# Designing a minibinder against a deazaflavin-dependent oxidoreductase

Our target is a bacterial deazaflavin-dependent oxidoreductase of the nitroreductase family.

Here is its sequence: MLLYDKANRSLTNRRKTMAENPMTEQEFAQLRKFIRPYSKLNVFMYKLTGGRIMGTLTGREVMLVSMIGAKSGTERTIPLMYVPYKDGVIVVGSQGGAPKSPAWVKNIQKNPDVVVQYKNKKMKLRARQVDDTEKAEVWPTCVSFYKEYDDYQNRTDRNIPVFVCEPYE

And here is the 64-residue minibinder we start from: MDFDEFFRLLEKMNDFIMQLAYFDDDDDDYDFYDVINSYGASNGEDVSELFRQFMRFLDELRRQ

The predicted pose of the binder on its target:
Amino acid sequence: MLLYDKANRSLTNRRKTMAENPMTEQEFAQLRKFIRPYSKLNVFMYKLTGGRIMGTLTGREVMLVSMIGAKSGTERTIPLMYVPYKDGVIVVGSQGGAPKSPAWVKNIQKNPDVVVQYKNKKMKLRARQVDDTEKAEVWPTCVSFYKEYDDYQNRTDRNIPVFVCEPYE
Amino acid sequence: MDFDEFFRLLEKMNDFIMQLAYFDDDDDDYDFYDVINSYGASNGEDVSELFRQFMRFLDELRRQ
């Protein structure tokens, strides 16, 4: 009964979210043109102003996470939701509840040494993926900083990966 | 369009673009369509229509 109800609700949600008029290829190309420059602008303005400009998402604070690309081997910096935890942070690979984890998850799995900037503070941290038991322990903290994580986990069958990033030197 | 509607539209587009900014451009296999649909479901938005409204507004600004 409960398994059927969960599966049925999941299928219904997917159908409800499908656009009746899907984006055309031209509209996708236009959207893609905004994503990369906007991300670069966000990182630049965050670094320049200590997060005073472009330092929040939906009224919640963000942090910058610098990591090594798993394929390219080059450094990249992305904005993630700020979730402080002990002497470090937590990062959550929700990707808005998409069926696949975000690509940056592979980056920190391969090279777990990251630099986190929150406002003007930089921290050298090492990411450690938590198991299901520790995830249950830290999940309330994640939700207290960004409540939508619960919706994202409920939307996907994927076990959303969670990383505790902590000082290592 | 009144200013309150414009600022709501702008805020929604900013939130949407930020979710996509987590995309690592070294990974060409990622399906943006799944991210767009998942974001819309969580926020009760037809993201395709949201983007179209935003593009129409930009066109209107350019003509002024």
């Amino acid at each position: 009964m409960l398994l059927y109800d969960k599966a049925n609700r999941s299928l219904t949600n997917r159908r409800k979210t499908m656009a009746e008029n899907p984006m055309t290829e031209q509209e996708f190309a236009q959207l893609r043109k905004f994503i990369r420059p906007y991300s670069k602008l966000n990182v630049f303005m965050y670094k320049l102003t200590g997060g005073r400009i472009m330092g929040t998402l939906t009224g919640r604070e963000v942090m910058l996470v610098s990591m090594i690309g798993a394929k390219s081997g080059t450094e990249r910096t992305i904005p993630l939701m700020y979730v402080p935890y002990k002497d470090g942070v937590i990062v959550v690979g929700s990707q808005g509840g998409a069926p696949k984890s975000p690509a940056w998850v592979k980056n920190i799995q391969k090279n777990p040494d990251v630099v986190v900037q929150y406002k003007n503070k930089k921290m050298k941290l090492r990411a450690r993926q938590v198991d299901d038991t520790e995830k249950a322990e830290v999940w309330p903290t994640c939700v207290s900083f960004y409540k939508e994580y619960d919706d994202y986990q409920n939307r996907t069958d994927r076990n959303i990966p969670v990383f505790v990033c902590e000082p290592y030197e | 369009m009144d200013f309150d509607e414009f600022f709501r539209l702008l805020e929604k587009m900013n939130d949407f673009i930020m979710q996509l900014a987590y995309f690592d451009d070294d990974d060409d296999d990622y399906d943006f369509y799944d991210v767009i649909n998942s974001y819309g479901a969580s926020n009760g938005e037809d993201v395709s229509e949201l983007f179209r409204q935003f593009m129409r507004f930009l066109d209107e600004l350019r003509r002024q």

Every structure and every effect on binding that follows is a computed prediction, not a measurement.

## 1. M18Q/Q19F

We begin in the binder's first helix with M18Q/Q19F. The starting design cannot be placed reliably, so we have no contacts for the old residues. For this pair, predicted binding is higher, and the design becomes the parent, the one we build on.

Gln18 now lies against target Tyr38 and Leu57 and hydrogen-bonds to the Thr56 backbone, while Phe19 meets target Tyr152. A polar anchor beside an aromatic contact may help define the pose.

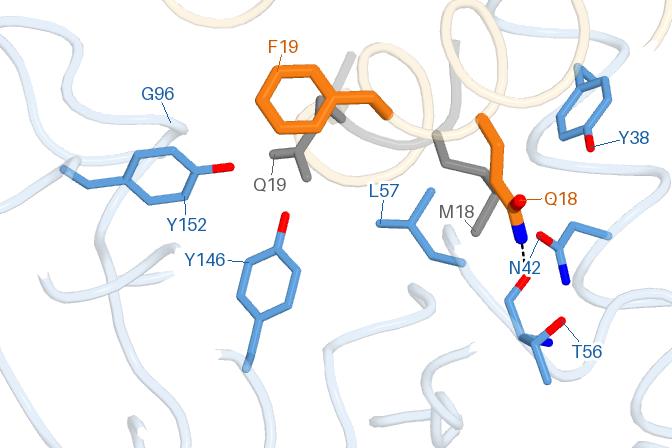
M18Q/Q19F, with old side chains gray, new ones orange, and target residues, including Tyr38, Thr56, Leu57 and Tyr152, blue. Each close-up shows one of several predicted models, with close polar atoms joined by dashes; the text goes by what most predictions agree on, which may be fewer bonds.

## 2. Q18A/F19H

Q18A/F19H revisits those residues, which touch target Tyr38, Thr56, Leu57 and Tyr152. As long as this pair is included, the binder is expected to underperform the parent, which we keep. No reliable pose remains, perhaps because alanine cannot make glutamine's hydrogen bond and histidine is more polar than phenylalanine.

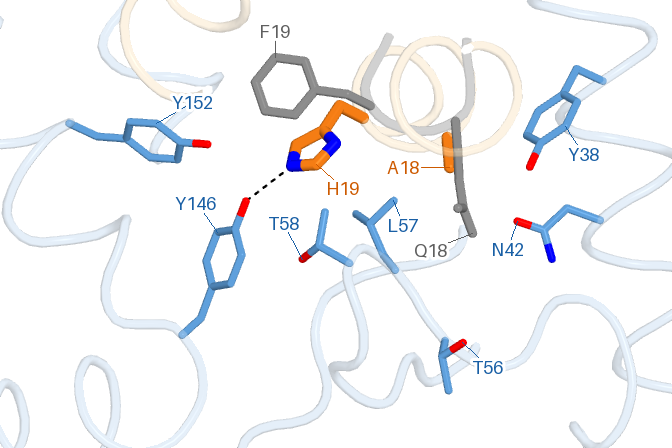
Q18A/F19H with target Tyr38, Thr56, Leu57 and Tyr152.

## 3. D24E

D24E lengthens a loop residue that touches target Ile35 and forms a salt bridge with Arg36. With it, the modelled complex seems about as tightly bound, and the parent stays. Glu24 keeps the Ile35 contact but loses the bridge, suggesting that this charge pair contributes little.

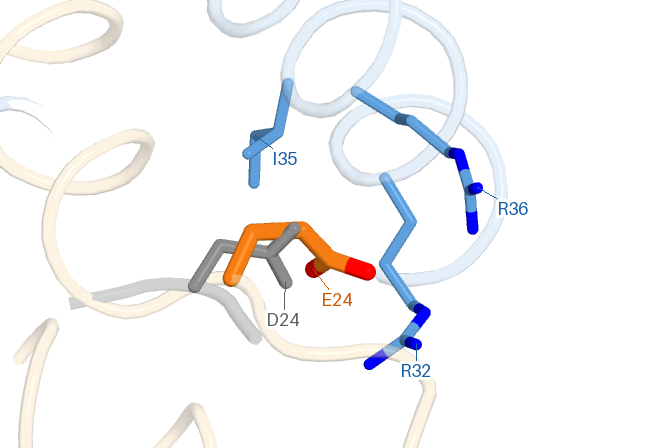
D24E beside target Arg32, Ile35 and Arg36.

## 4. F23L

Next door, F23L replaces a ring resting on target Gln95 and Gly96. The substitution leaves predicted affinity about level, and we pass it over. Leu23 still reaches Gln95, so a smaller hydrophobic side chain apparently suffices.

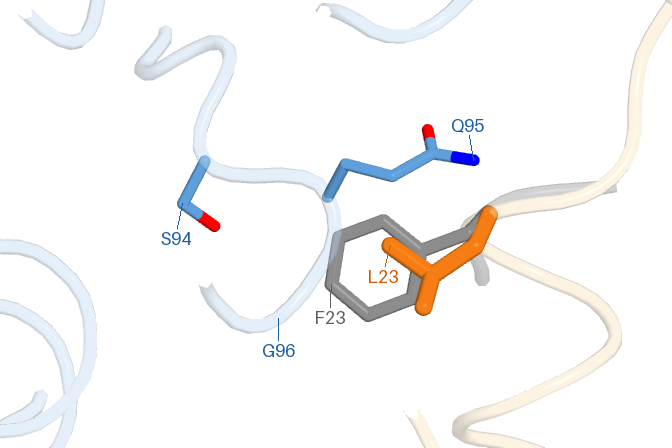
F23L beside target Ser94, Gln95 and Gly96.

## 5. F32I

In the second helix, F32I changes a residue lying against target Phe28, Arg32 and Ile35. The affinity prediction comes back flat, so the parent stands. Ile32 only grazes Arg32 and Ile35, and the contacts don't explain why that costs so little.

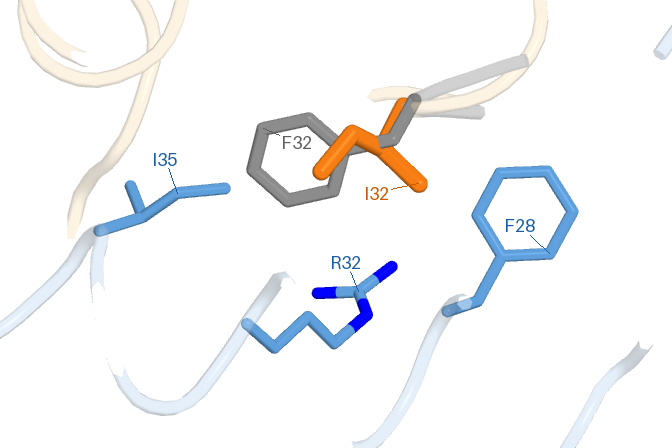
F32I near target Phe28, Arg32 and Ile35.

## 6. D29W/D34Y/A41R

Now consider D29W/D34Y/A41R, all in the second helix. Asp29 has no steady partner, Asp34 touches target Ala98 and Pro99, and Ala41 brushes target Arg155. For this trio, computed binding is higher, and we carry it forward.

Trp29 settles against target Phe28 and Arg32, Tyr34 keeps its predecessor's partners, and Arg41 contacts target Arg155 despite their like charges. Tryptophan's broad surface plausibly helps, but we cannot divide the credit.

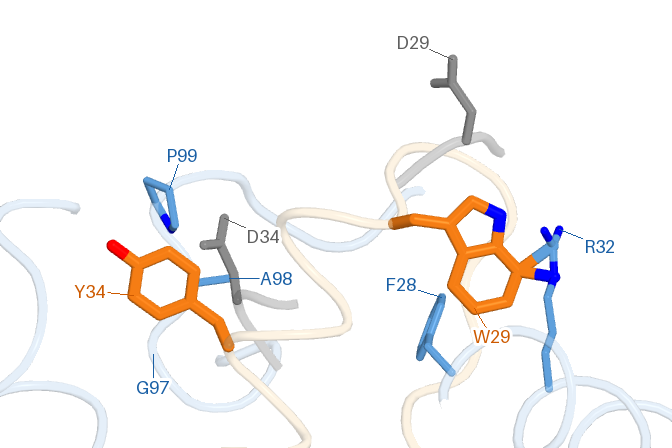
D29W and D34Y with target Phe28, Arg32, Ala98 and Pro99.

## 7. Q18M/R41Y/F51V

Q18M/R41Y/F51V spans all three helices. Gln18 bonds to the target's Thr56 backbone, Arg41 meets target Arg155, and Phe51 covers target Met23, Glu27, Gln30, Leu31 and Phe34. As long as these substitutions are present, the binder is predicted to trail the parent, so we drop them.

Met18 makes contacts without the hydrogen bond, Tyr41 touches target Arg14 and Arg155, and Val51 retains only target Met23. The missing bond and the shrunken hydrophobic patch are both suspects.

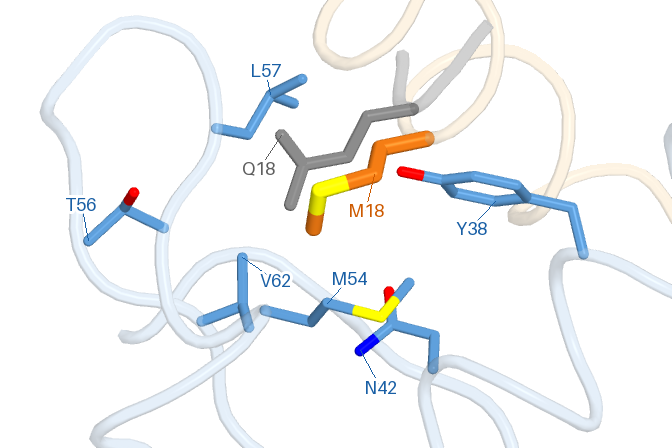
Q18M among target Tyr38, Asn42, Thr56, Leu57 and Val62.

## 8. Y33K/I36V

Y33K/I36V alters second-helix residues that both lean on target Phe28. With this pair, the modelled complex seems more tightly bound, giving us a new parent.

Both keep that contact. Lys33 adds a salt bridge to target Glu25, and Val36 also reaches target Leu31. Lysine may suit this spot because its hydrocarbon stem can lie along a ring while its tip finds an acid, though valine could matter as much.

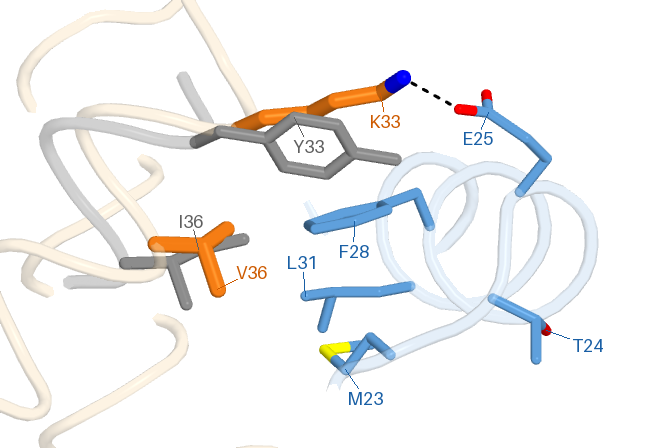
Y33K/I36V with target Glu25, Phe28 and Leu31.

## 9. F23H/Y39S

F23H/Y39S takes a loop phenylalanine that touches target Gln95 and a second-helix tyrosine that skims target Thr58. The pair severely compromises predicted affinity and is discarded. The binder can no longer be placed with confidence. Since leucine is tolerated at 23, that position may need hydrophobicity, but losing the binder's Tyr39 could also be responsible.

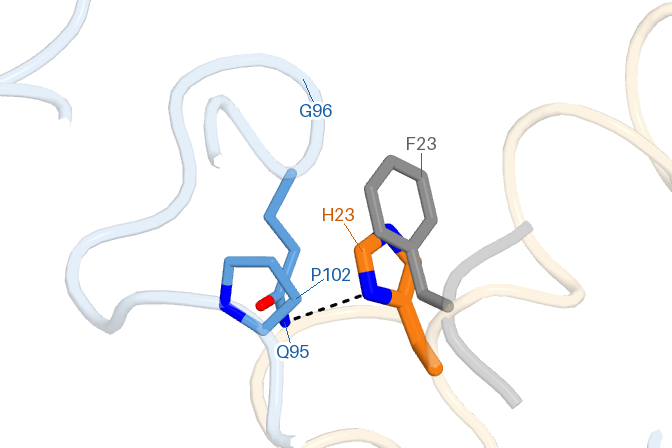
F23H with target Gln95, Gly96 and Pro102.

## 10. D15L

Back in the first helix, D15L replaces an aspartate that touches target Thr58 and hydrogen-bonds to its backbone. The affinity prediction comes back sharply down, and we keep the parent. Leu15 finds no stable partner, and the binder adopts a different pose. The polar contact may help hold this parent in register.

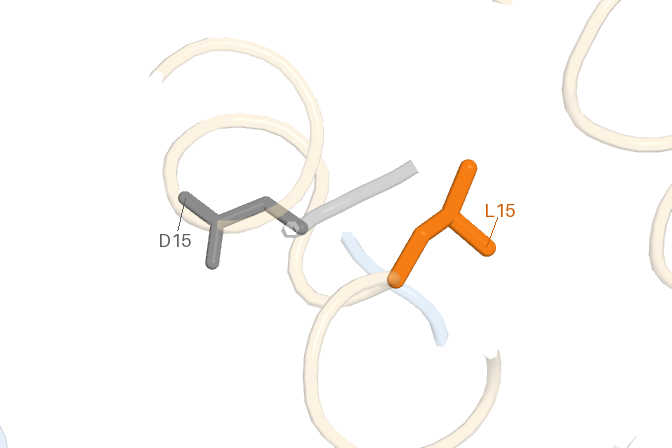
D15L, with the old binder laid onto the new pose and no target residue close enough to draw.

## 11. D24N/D28S/Y39K

Next is D24N/D28S/Y39K. In the loop, Asp24 contacts target Ile35 and Arg76 and pairs with Arg36, while Asp28 has no steady partner. The binder's Tyr39 brushes target Thr58. For this set, predicted binding is far lower, so we leave it behind.

The pose shifts: Asn24 hydrogen-bonds to target Ser39, Ser28 grazes target Ala103, and Lys39 meets target Thr17. Removing acids and adding a base may sit poorly with the target's nearby arginines.

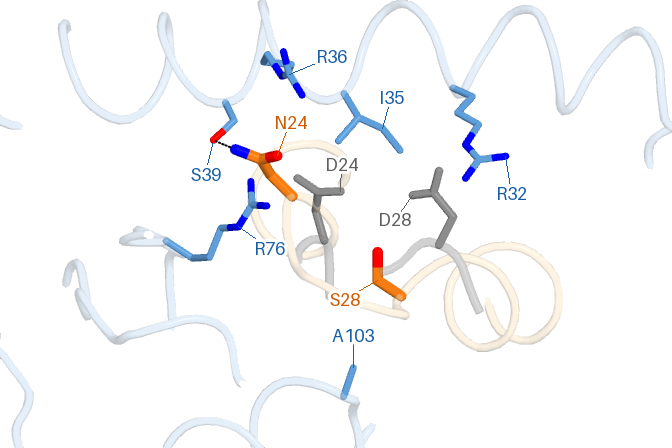
D24N and D28S with target Ile35, Arg36, Ser39, Arg76 and Ala103.

## 12. F32H/R41V

In F32H/R41V, the phenylalanine starts against target Phe28, Leu31, Arg32 and Ile35, and the arginine against target Arg155. As long as it carries this pair, the binder is expected to fall short of the parent, which stays.

His32 scarcely reaches target Phe28, while Val41 touches target Met18 and Arg155. A polar ring probably fits the greasy patch poorly, although its effect is not isolated.

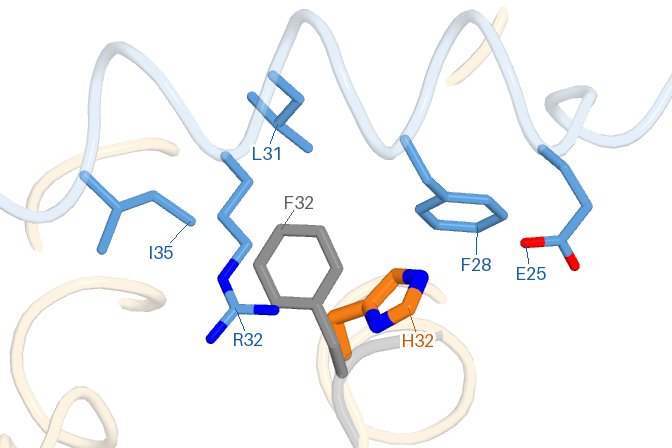
F32H facing target Phe28, Leu31, Arg32 and Ile35.

## 13. Y30E

Y30E puts an acid early in the second helix, where tyrosine touches target Gln95. With it, the computed complex seems more tightly bound, and this becomes the parent.

Glu30 itself makes no lasting contact. Elsewhere, binder Ala21 gains target Tyr38 and Pro79, and binder Tyr22 trades target Pro79 for Ile78. Removing the ring may let these residues settle, but the contacts offer no direct explanation.

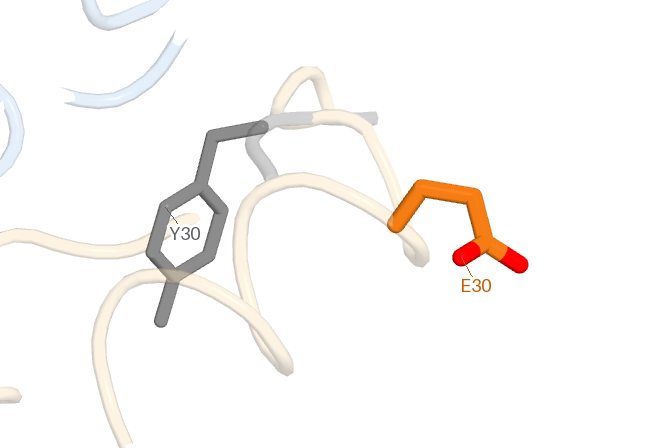
Y30E, with the old binder overlaid on the new pose and no target residue near enough to show.

## 14. Y22M/R41H/F54Y

Now take Y22M/R41H/F54Y. Loop residue Tyr22 touches target Ile78 and Pro102 and hydrogen-bonds to Gln95, Arg41 adjoins target Arg155, and Phe54 rests on target Phe34. The combination compromises predicted affinity, so we move on without it.

Met22 turns to target Leu57, Pro79 and Met81, and Tyr54 has no steady contact. His41 hydrogen-bonds to target Asp151 and Arg155, apparently too little to offset the lost aromatic interactions.

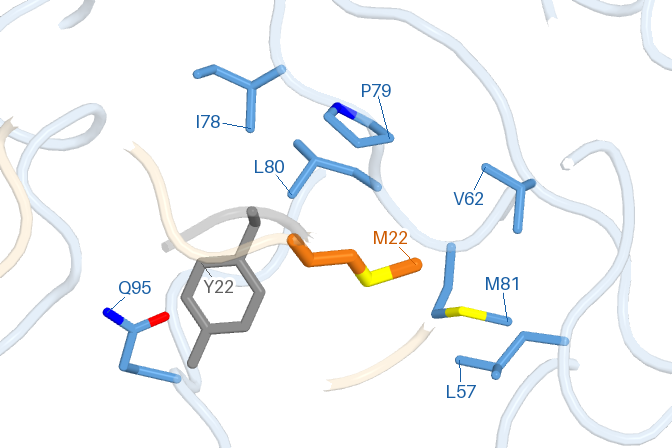
Y22M among target Leu57, Ile78, Pro79, Met81 and Gln95.

## 15. Q18I/Y34N

Q18I/Y34N changes residues that combine packing with hydrogen bonds. In this parent, Gln18 bonds to target Tyr38 and Asn42, while Tyr34 bonds to the target's Gly97 backbone and lies along Ala98 and Pro99. The affinity prediction is far down, and the parent stands.

Ile18 still touches target Tyr38 and Leu57, but its side chain cannot hydrogen-bond, and Asn34 only brushes target Pro99. We have probably loosened separate anchors at once.

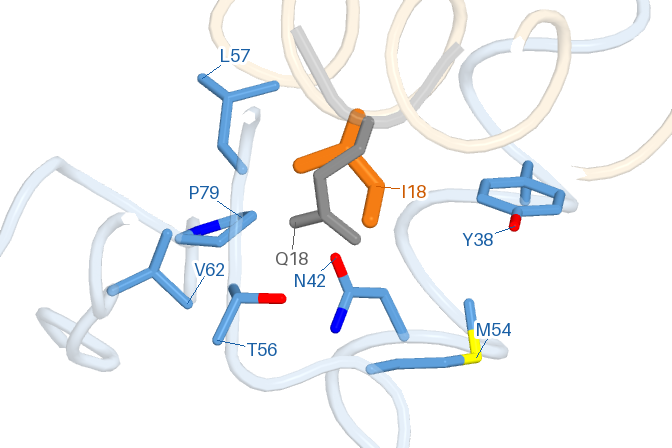
Q18I with target Tyr38, Asn42, Thr56 and Leu57.

## 16. F32I

F32I returns, now with the ring against target Phe28, Leu31, Arg32 and Ile35. For this substitution, predicted binding is steady, and we retain phenylalanine. Ile32 holds all those partners except the arginine, which suggests that hydrophobic character matters more here than aromaticity.

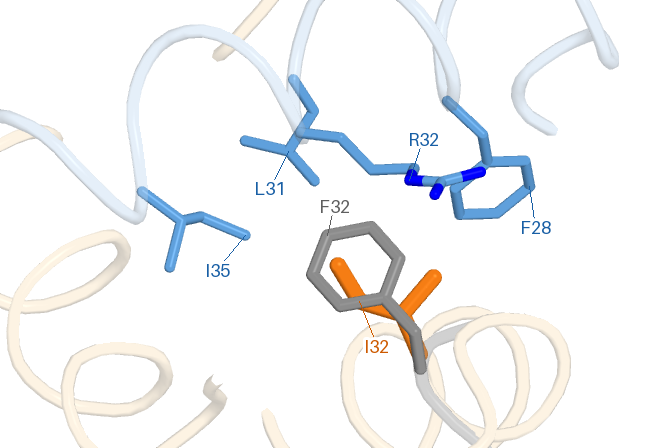
F32I with target Phe28, Leu31, Arg32 and Ile35.

## 17. F16L/I17L

F16L/I17L reshapes the first helix, where Phe16 touches target Leu31 and Ile17 touches target Ile35 and Tyr38. As long as both leucines are included, the binder is predicted to outbind the parent, and we adopt them.

Leu16 keeps its partner, Leu17 meets target Phe34 and Tyr38, and binder Gln18 regains its bond to the target's Thr56 backbone. The chemistry hardly changes, so a better fit of shapes is the likely reason.

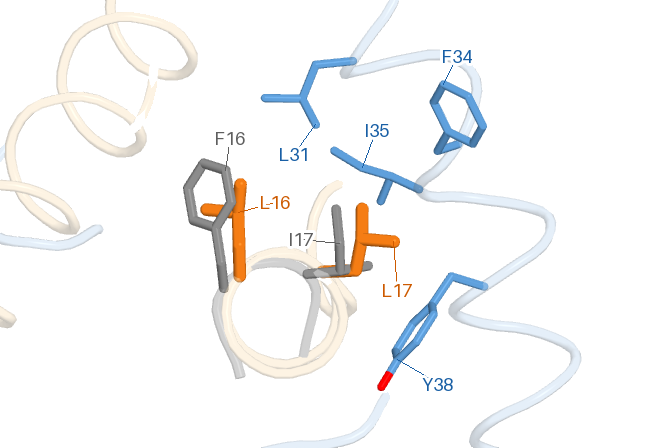
F16L/I17L against target Leu31, Phe34, Ile35 and Tyr38.

## 18. F51D

In the third helix, F51D replaces the ring that covers target Met23, Glu27, Gln30, Leu31 and Phe34. With it, the modelled complex seems far more loosely bound, and we keep the parent.

The pose shifts, and Asp51 pairs with target Arg155 instead. A small acid is presumably unwelcome on a largely hydrophobic patch bordered by a glutamate.

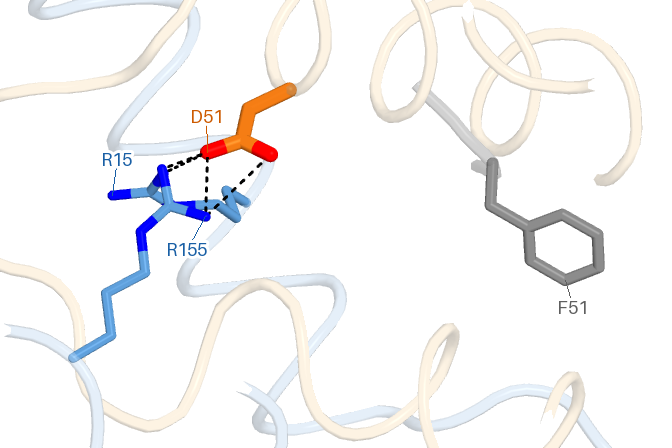
F51D with target Arg15 and Arg155, the old binder laid onto the new pose.

## 19. S42E

S42E changes a second-helix serine that hydrogen-bonds to target Arg155. The affinity prediction is essentially flat, so serine stays. Glu42 forms a salt bridge with that arginine and a hydrogen bond to target Tyr152, but binder Ser38 loses its bond to the target's Gly96 backbone. That loss, plus the cost of stripping water from a charge, may cancel the gain.

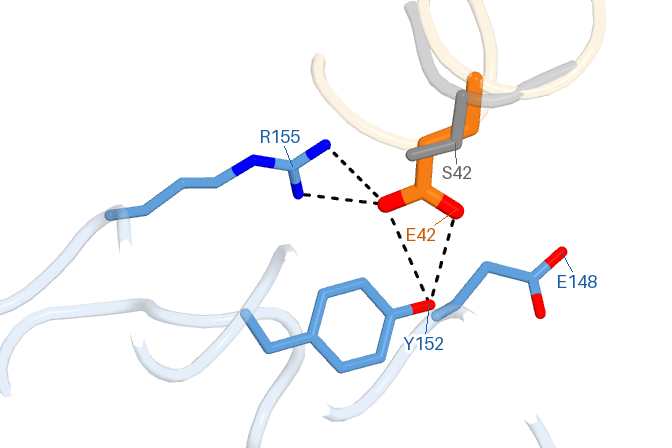
S42E near target Glu148, Tyr152 and Arg155.

## What this target wants

The best overall is design 17, predicted to bind far better than the start. It carries F16L/I17L/M18Q/Q19F/D29W/Y30E/Y33K/D34Y/I36V/A41R.

Here is its sequence: MDFDEFFRLLEKMNDLLQFLAYFDDDDDWEDFKYVVNSYGRSNGEDVSELFRQFMRFLDELRRQ

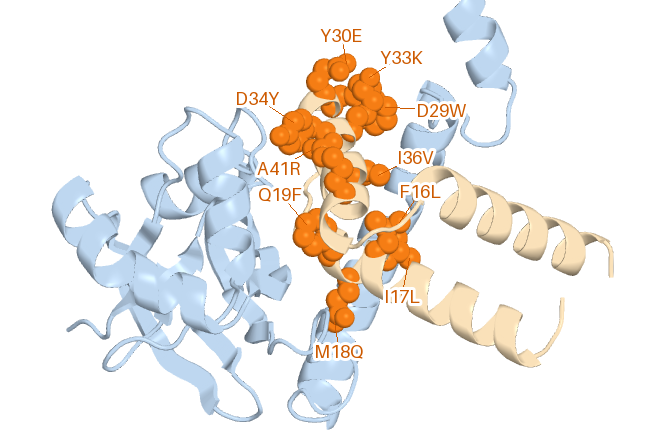
The whole final complex, with the target pale blue, the binder pale orange, and side chains that differ from the start as orange spheres.

So what do the predictions favor? First, hydrophobic cover for the target helix bearing Phe28, Leu31, Phe34, Ile35 and Tyr38. The binder supplies it through Leu16, Leu17, Leu20, Trp29, Phe32, Val36, Phe51 and Phe54, with isoleucine an acceptable alternative at 32.

Second, they favor well-placed polar groups: binder Gln18 beside target Tyr38 and the Thr56 backbone, Lys33 opposite target Glu25, and an acidic binder loop. They also prefer aspartate to leucine at binder position 15 and glutamate to tyrosine at 30, although neither makes an attractive contact in the final model.

Third, they favor rings at binder positions 19, 22 and 34, facing target Tyr152 and the loop from Gln95 to Pro102, with phenylalanine or leucine at binder position 23.

They argue against an acid at binder position 51. Less certainly, since these substitutions come in groups, they also discourage valine there, histidine at 23 or 32, and a nonpolar side chain at 18. Above all, they favor preserving the hydrophobic patch over trading it for a new salt bridge.